User: The target is the CRISPR-associated endoribonuclease Cas2 from Sutterella: MSLYVKYLVCYDISNTRTRSKFFDFLKDLGLTPIQKSVFFGDLKTPEVRSLKAAAEKWLDASCDSCLYFPCHLKVEDIRKCFGLKHFTYIEPHENRVI

The starting nanobody, numbered sequentially like the target, is: QVQLVESGGGLVQPGGSLRLSCAASGFFNSDSRMGWYRQAPGKQRELVARFITDDITIYADSVKGRFTISGDNAKNTVYLQMNSLKPEDTAVYYCNARVLSDDENARFEDYWGQGTQVTVSS

This is the structural model for those sequences.
Amino acid sequence: MSLYVKYLVCYDISNTRTRSKFFDFLKDLGLTPIQKSVFFGDLKTPEVRSLKAAAEKWLDASCDSCLYFPCHLKVEDIRKCFGLKHFTYIEPHENRVI
Amino acid sequence: QVQLVESGGGLVQPGGSLRLSCAASGFFNSDSRMGWYRQAPGKQRELVARFITDDITIYADSVKGRFTISGDNAKNTVYLQMNSLKPEDTAVYYCNARVLSDDENARFEDYWGQGTQVTVSS
């Protein structure tokens, strides 16, 4: 299925170079950081496969973890959380600029 | 210092093809990444494609299935094959290199080419 699904992606990565590479990759996938090591955004099936492949390639299963769950969160609900009332998110099909 | 040289832009009819090239020179480590961005008139610059590894490439949804990024690590060169071009693909295409620093902070630093114009006639 090629429809976008909202995901919550959380990781705990020990090695600094690996963490930087993974963080950068998640931004390239179009995910938006919510807080340290927590990303939110829309993914299609091929992008989820890429996320899994990157985790398998770069992370060390003995000390690292990466959670990726589909979710039904809306931006307005995220803004109701503590410390997140200014959270912004660009929906799919809009340009993302670095 | 990393320097990037793009080539391959031009004017093409809808449905046509172009192949962009970008050669990197200077210091470039194995954790560095190359990609293509584009900026259309009146729009913000957007990621078009990123080459991460042989197994992992990233594409903007608007180009998936039509554009292919590939690399030649021996030449520090990336290519963007653009097929089935549409008028909305008209933009300046920029080569980007993201170089991961070798220090303990491990931060990515961005380098940009001058850009190459792609125009798809309507």

Advisor: Every structure and binding outcome here is a computed prediction, not a measurement.

User: Would R50P/D103L hurt the binder's grip on the target?

Advisor: Yes, predicted binding is far weaker. The binder's Arg50 forms a salt bridge with target Asp28, while its Asp103 only grazes target Arg17. The variant cannot be placed reliably. Proline removes a charge and may distort the strand, but the trial does not separate the two swaps.

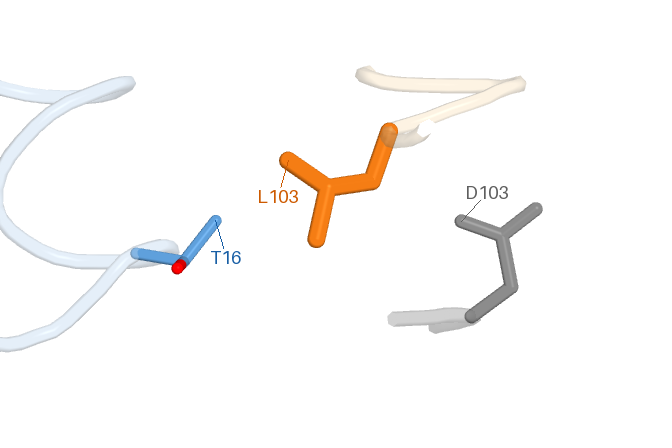
D103L is overlaid on the earlier pose near target Thr16, with the old side chain gray, the new one orange and the target blue. Each close-up shows one of several predicted models, with close polar atoms joined by dashes; a bond that most other predictions lack is treated as absent in the text.

User: I need a binder at least as good as the baseline. Does D102S clear that bar?

Advisor: No, it is predicted to fall short. The binder's Asp102 pairs with target Arg17, a salt bridge that neutral serine cannot make. That loss is a plausible cause, though there is no dependable pose to confirm it.

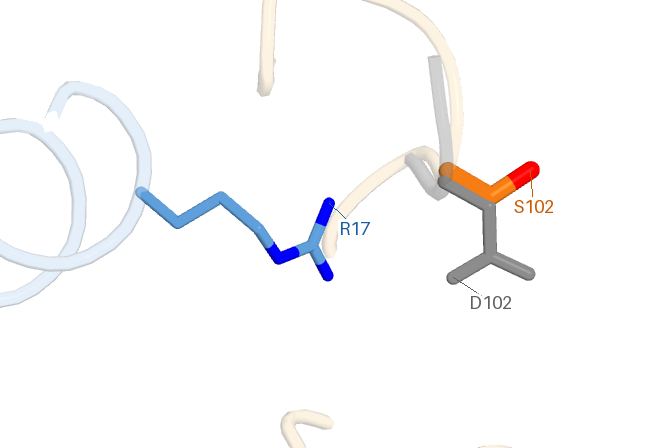
D102S is shown beside target Arg17.

User: Were the binder to carry R33Y/T53S, how would it fare?

Advisor: Likely better, and this becomes the baseline. Binder Arg33 contacts target Lys21 and bridges to Asp24; tyrosine gives up the bridge and lies against Lys21 and Trp58. Ser53 makes less contact with target Lys57 than threonine does, but binder Ile52 and Ile56 now reach that lysine, and binder Lys64 pairs with target Glu47. An aromatic ring may suit this patch, though either swap could contribute.

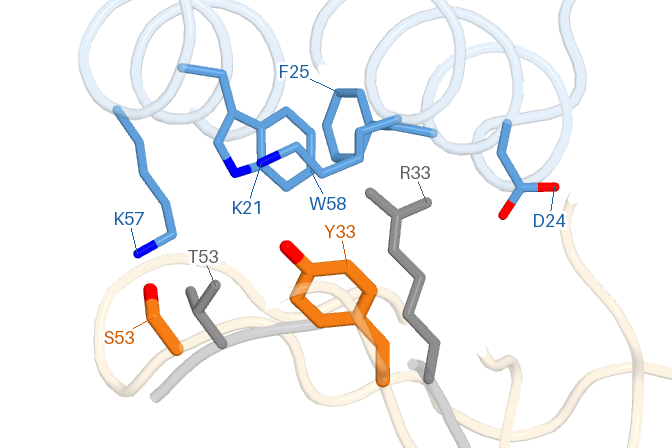
R33Y/T53S is shown with target Lys21, Asp24, Phe25, Lys57 and Trp58.

User: I'm tempted to drop Y33L/L100K/A106T. Would I miss a better binder?

Advisor: No, drop it; predicted binding declines sharply. In the baseline, Tyr33, Leu100 and Ala106 together cover target Trp58 and the helix bearing Thr16, Arg17, Ser20 and Lys21. The variant has no trustworthy pose. One possible problem is Lys100 bringing positive charge beside target Arg17 and Lys21.

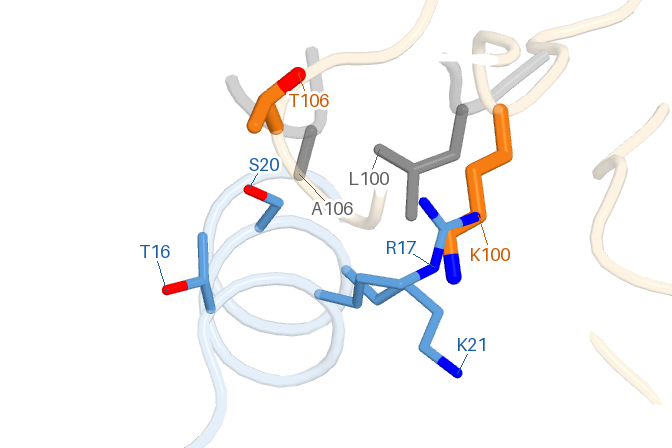
A106T and L100K are overlaid on the earlier pose near target Thr16, Arg17, Ser20 and Lys21.

User: Could D31S/I52F boost affinity?

Advisor: No, it likely reduces it. Ser31 loses the aspartate's salt bridges to target Arg17 and Lys21. Phe52 keeps the isoleucine's contacts with target Phe25 and Trp58, but not Lys57. New polar links to that lysine from binder Ser53 and Asp55 apparently fail to compensate.

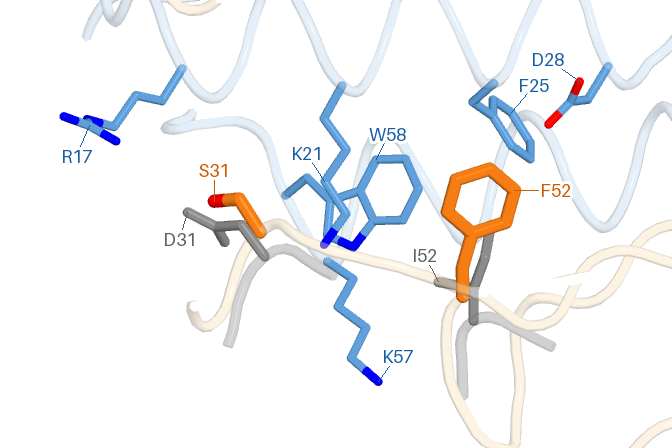
D31S/I52F is shown with target Arg17, Lys21, Phe25, Lys57 and Trp58.

User: Would I58L/F108H loosen the binder's hold?

Advisor: Yes, it is expected to weaken binding. Leu58 meets the same target residues as isoleucine: Phe25, Asp28 and Leu29. His108 hydrogen-bonds to target Asp24 but loses the phenylalanine's contact with Lys21, and binder Ala106 stops resting on target Thr16 and Arg17. Poorer packing along that helix may be the cost.

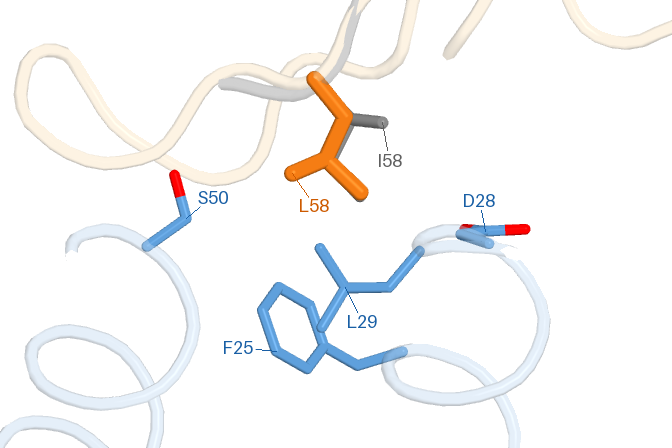
I58L is shown with target Phe25, Asp28, Leu29 and Ser50.

User: Does Y33T/A106D at least match the baseline?

Advisor: No, it is predicted to fall far short, and no convincing pose emerges. Thr33 removes the ring lying against target Lys21 and Trp58. Asp106 puts a charge where a small alanine fits against target Thr16 and Arg17. Either could disturb the fit.

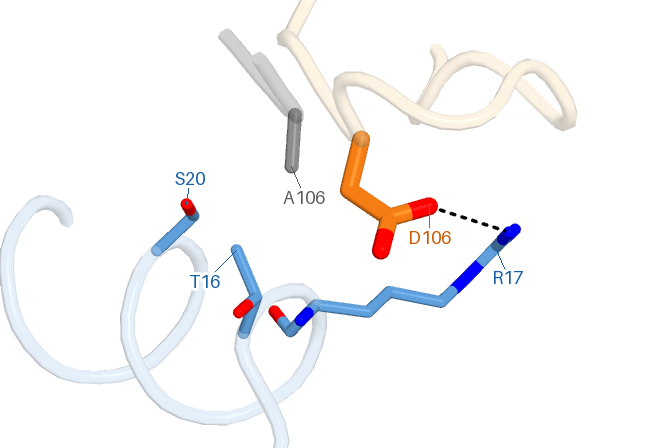
A106D is shown with target Thr16, Arg17 and Ser20.

User: How would a binder carrying Y33Q/I52M/D55L fare?

Advisor: Likely far worse than the baseline. Binder Tyr33 and Ile52 both contact target Trp58, while binder Asp55 only brushes target Ala53. Flexible glutamine and methionine might cover the tryptophan less snugly, but without a reliable pose that remains a guess.

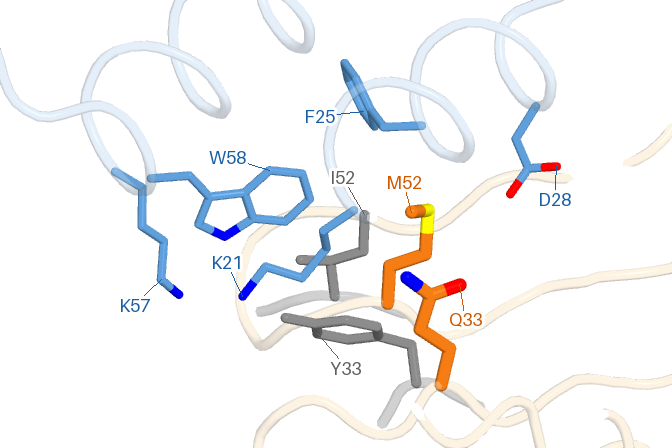
I52M and Y33Q are shown with target Lys21, Phe25, Lys57 and Trp58.

User: Would dropping Y33V/I58L mean missing a better binder?

Advisor: No, it is predicted to bind about the same, so the baseline stays. Val33 makes no consistent target contact, Leu58 keeps the isoleucine's partners, and binder Ile52 and Ile56 lose touch with target Lys57 and Phe25, respectively. The contacts do not explain the level result, which suggests Tyr33 is not indispensable.

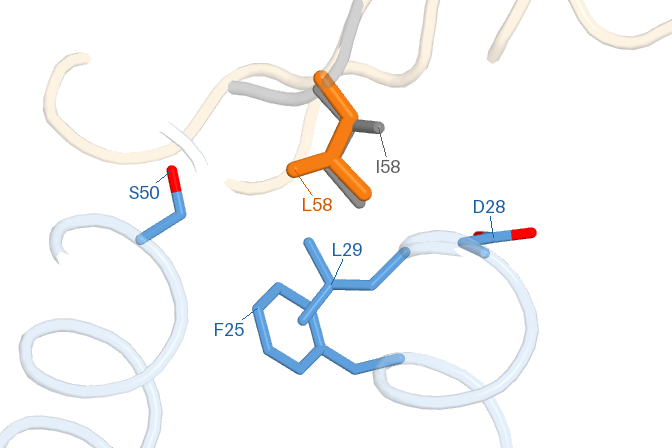
I58L appears among target Phe25, Asp28, Leu29 and Ser50.

User: Could Y33T/R98H strengthen binding?

Advisor: No, it likely weakens it. Binder Arg98 forms salt bridges with target Asp24 and Asp28, whereas the shorter, mostly neutral histidine only touches and hydrogen-bonds to Asp24. Thr33 loses the tyrosine's packing, contacts with target Asp28 and Lys57 fade elsewhere, and binder Asp61 approaches the like-charged target Glu47. Since position 33 can tolerate valine, the lost bridges are a reasonable suspect.

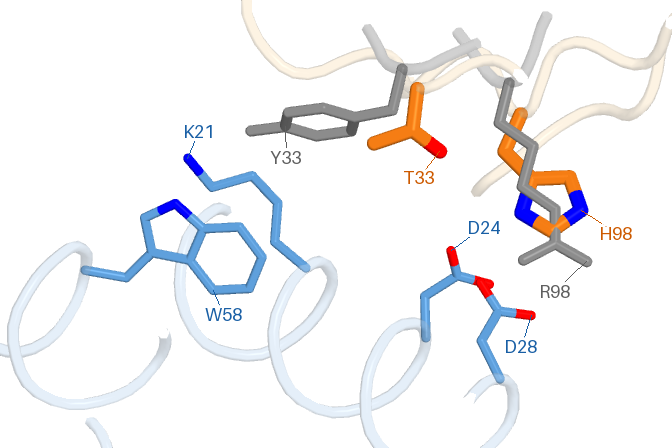
Y33T/R98H is shown with target Lys21, Asp24, Asp28 and Trp58.

User: Would I52M/I58L/E104H hurt the grip?

Advisor: Yes, predicted binding drops steeply. Met52 keeps target Phe25 and Trp58 but loses Lys57, Leu58 retains the same partners, and position 104 still just skims target Thr16. Binder Ser53 and Ile56 gain packing, while its Asp61 again nears target Glu47. Repulsion may contribute, but these modest shifts hardly explain so large a drop.

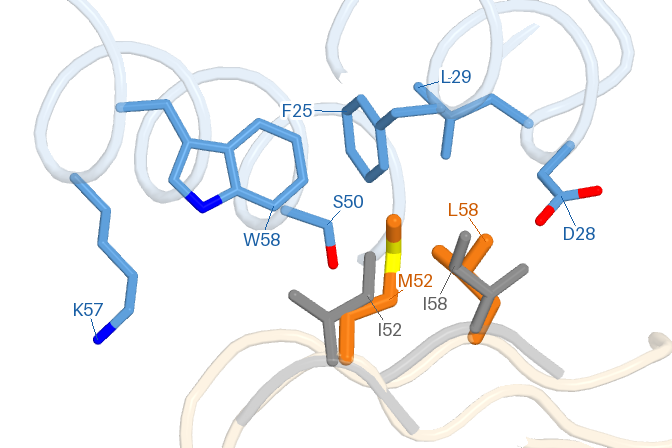
I58L and I52M are shown with target Phe25, Asp28, Leu29, Lys57 and Trp58.

User: Does F28L/N105D/R107K clear the bar set by the baseline?

Advisor: Yes, it is predicted to surpass it, and all three swaps carry forward. Binder positions 28 and 107 have no lasting target contact before or after, and position 105 shifts from grazing target Ser20 to grazing Thr16. These contacts do not explain the gain, though added negative charge might suit a helix bearing target Arg17 and Lys21.

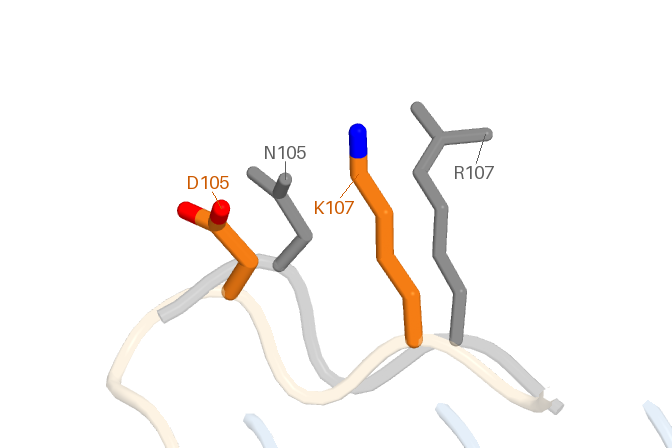
N105D and R107K are shown with no target residue close enough to draw.

User: Were the binder to carry A106T alone, how would it compare?

Advisor: Likely on par with the baseline, which stays. Threonine keeps alanine's contact with target Thr16 and its backbone hydrogen bond to Ser20, and trades packing against Arg17 for another bond to Ser20. Binder Ile52 gains contact with target Phe25, and binder Leu100 a backbone bond to target Arg17. The changes seem to balance.

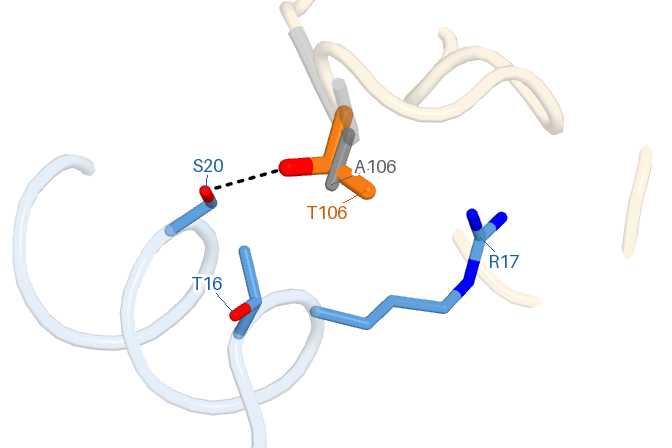
A106T is shown with target Thr16, Arg17 and Ser20.

User: I'm inclined to discard D31L/F108M. Would I lose a better binder?

Advisor: No, computed binding is far worse, with no credible pose. Leucine cannot reproduce the salt bridges from binder Asp31 to target Arg17 and Lys21, and methionine replaces a flat ring resting on target Lys21 and Asp24. Both swaps plausibly undermine the hold on the same helix.

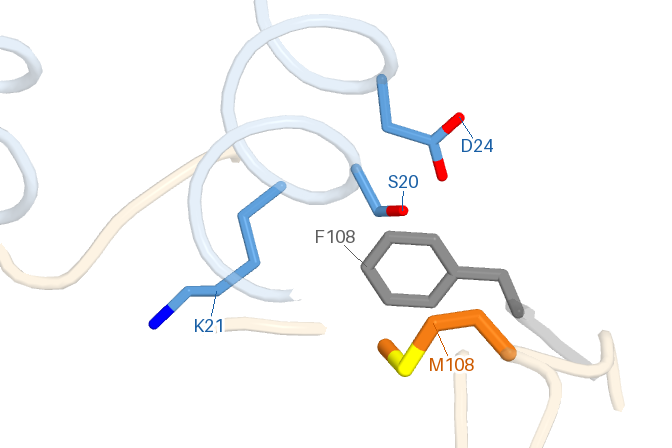
F108M is overlaid on the earlier pose near target Ser20, Lys21 and Asp24.

User: Could Y59L raise affinity?

Advisor: Yes, it likely does, and it joins the baseline. Tyrosine and leucine alike only brush target Glu47. Nearby, however, binder Asp61 gains a hydrogen bond to the backbone of target His93, and binder Lys64 settles against target Glu47. The benefit seems indirect, perhaps because a smaller side chain lets the neighboring segment sit better.

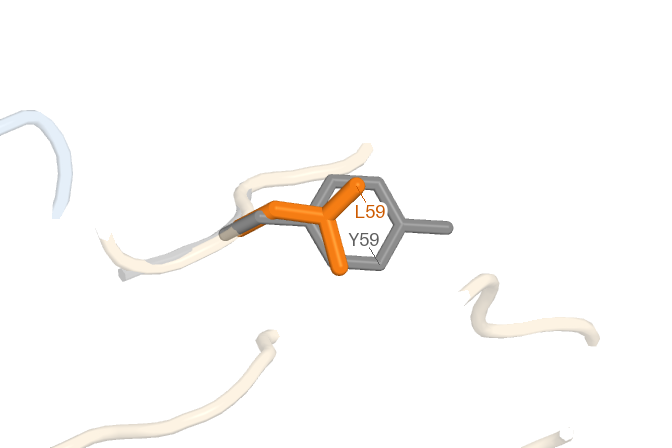
Y59L is shown with no target residue near enough to draw.

User: Would T57K/A106T/E109Y weaken the grip?

Advisor: No, predicted binding holds steady, and the baseline is unchanged. Binder position 57 still only skims target Ser50, and position 109 stays without a stable contact. Thr106 keeps target Arg17 but loses Thr16 and Ser20, perhaps offset by a new backbone hydrogen bond from binder Leu100 to that arginine.

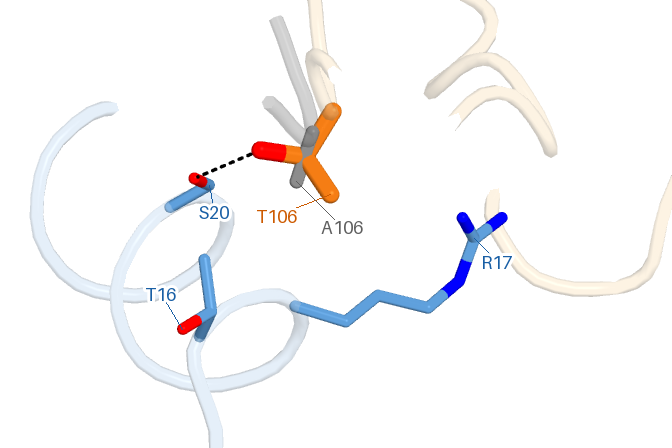
A106T appears beside target Thr16, Arg17 and Ser20.

User: Is E104D/A106T at least as good as the baseline?

Advisor: Yes, it is predicted to be better, and both swaps are kept. Asp104 loses a faint contact with target Thr16, and Thr106 merely grazes Thr16 and Ser20. Binder Phe108 also leaves target Lys21. In exchange, binder Leu100 gains a backbone bond to target Arg17 and packing against Ser20, binder Asp105 meets target Thr16, and binder Asp61 no longer sits near the like-charged target Glu94. A106T alone is neutral on an earlier baseline, so E104D or the combination may be reseating the loop.

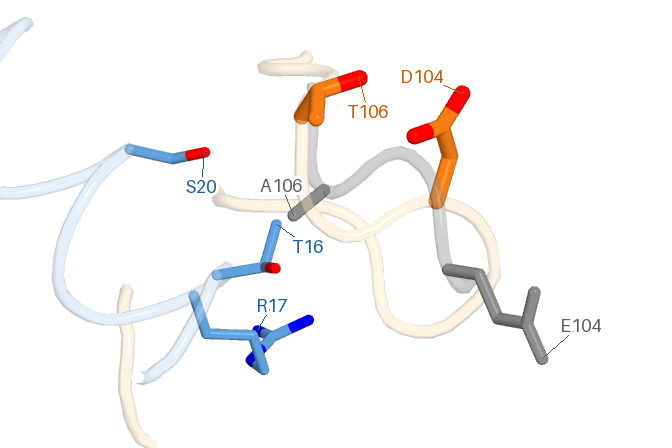
E104D/A106T is shown with target Thr16, Arg17 and Ser20.

User: How would the binder fare with L100W/S101F/T106V?

Advisor: Likely worse. Positions 100 and 101 keep their backbone bonds to target Arg17, but Trp100 shifts its packing from Arg17 toward Asp24. Val106 rests on target Thr16 and binder Asp31 on target Arg17, while binder Asp105 loses its packing against both and Tyr33 leaves target Lys21. The added bulk may displace useful neighbors.

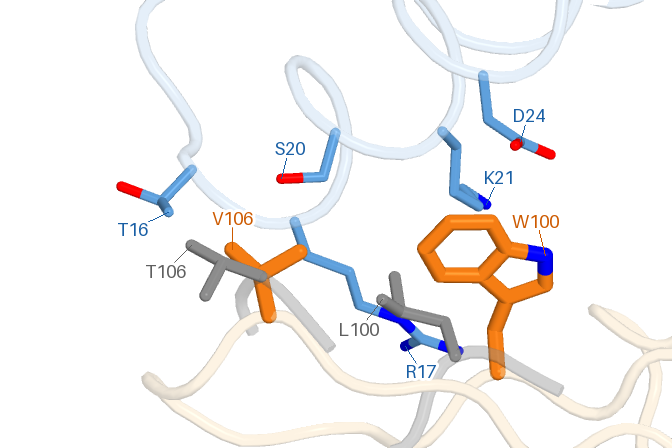
L100W and T106V are shown with target Thr16, Arg17, Ser20, Lys21 and Asp24.

User: If I drop R98Y/F108N, do I miss a better binder?

Advisor: No, predicted binding declines greatly. Tyr98 replaces the arginine's salt bridge and packing at target Asp24 with a hydrogen bond. Asn108 scarcely reaches target Ser20, where phenylalanine covers Ser20 and Asp24. Binder Asp31 also loses packing against target Lys21, and Leu100 its hold on target Arg17, suggesting the whole patch loosens.

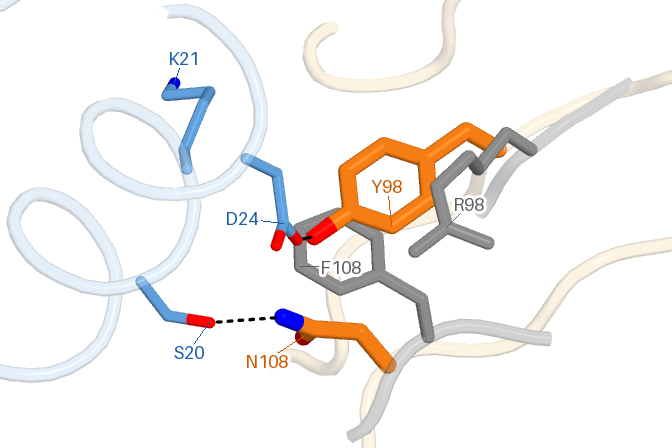
R98Y/F108N is shown with target Ser20, Lys21 and Asp24.

User: Which design comes out best overall?

Advisor: The one carrying F28L/R33Y/T53S/Y59L/E104D/N105D/A106T/R107K, which has a confidently modeled interface and is predicted to bind far better than the start: QVQLVESGGGLVQPGGSLRLSCAASGFLNSDSYMGWYRQAPGKQRELVARFISDDITILADSVKGRFTISGDNAKNTVYLQMNSLKPEDTAVYYCNARVLSDDDDTKFEDYWGQGTQVTVSS

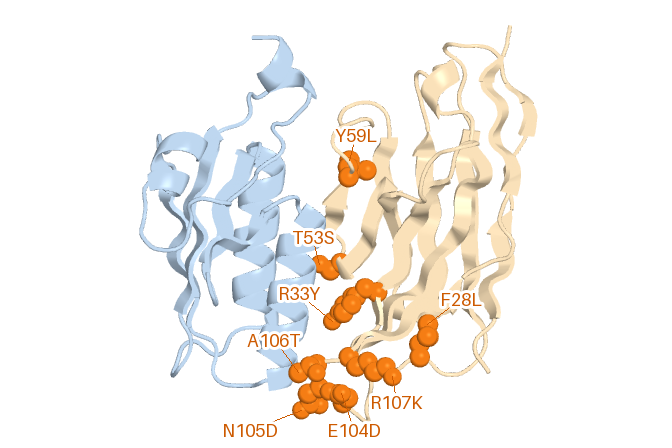
The final complex shows the target in pale blue, the binder in pale orange and the side chains that differ from the start as orange spheres.

User: What does this target want from a binder?

Advisor: The predictions favor matched charges around a hydrophobic center. On the binder, that means acidic Asp31 facing target Arg17 and Lys21, Asp105 facing Arg17, and basic Arg98, Arg50 and Lys64 facing target Asp24, Asp28 and Glu47, respectively.

At the center, they favor branched aliphatic side chains at binder positions 52, 56 and 58 around target Phe25. Tyr33 suits target Trp58, though valine is tolerated alongside I58L. Binder Leu100 and Phe108 cover the helix around target Ser20, backbone bonds from positions 100 and 101 hold target Arg17, and binder Asp61 reaches target Tyr4 and His93. Swaps at the rim, such as Y59L, can help with little direct contact.

The predictions disfavor removing the charges at binder positions 31, 50, 98 and 102, replacing Ile52 or Phe108, and putting lysine or tryptophan at 100 or aspartate at 106. Of these, only D102S is tried alone, so the rest are cautions inferred from combined swaps.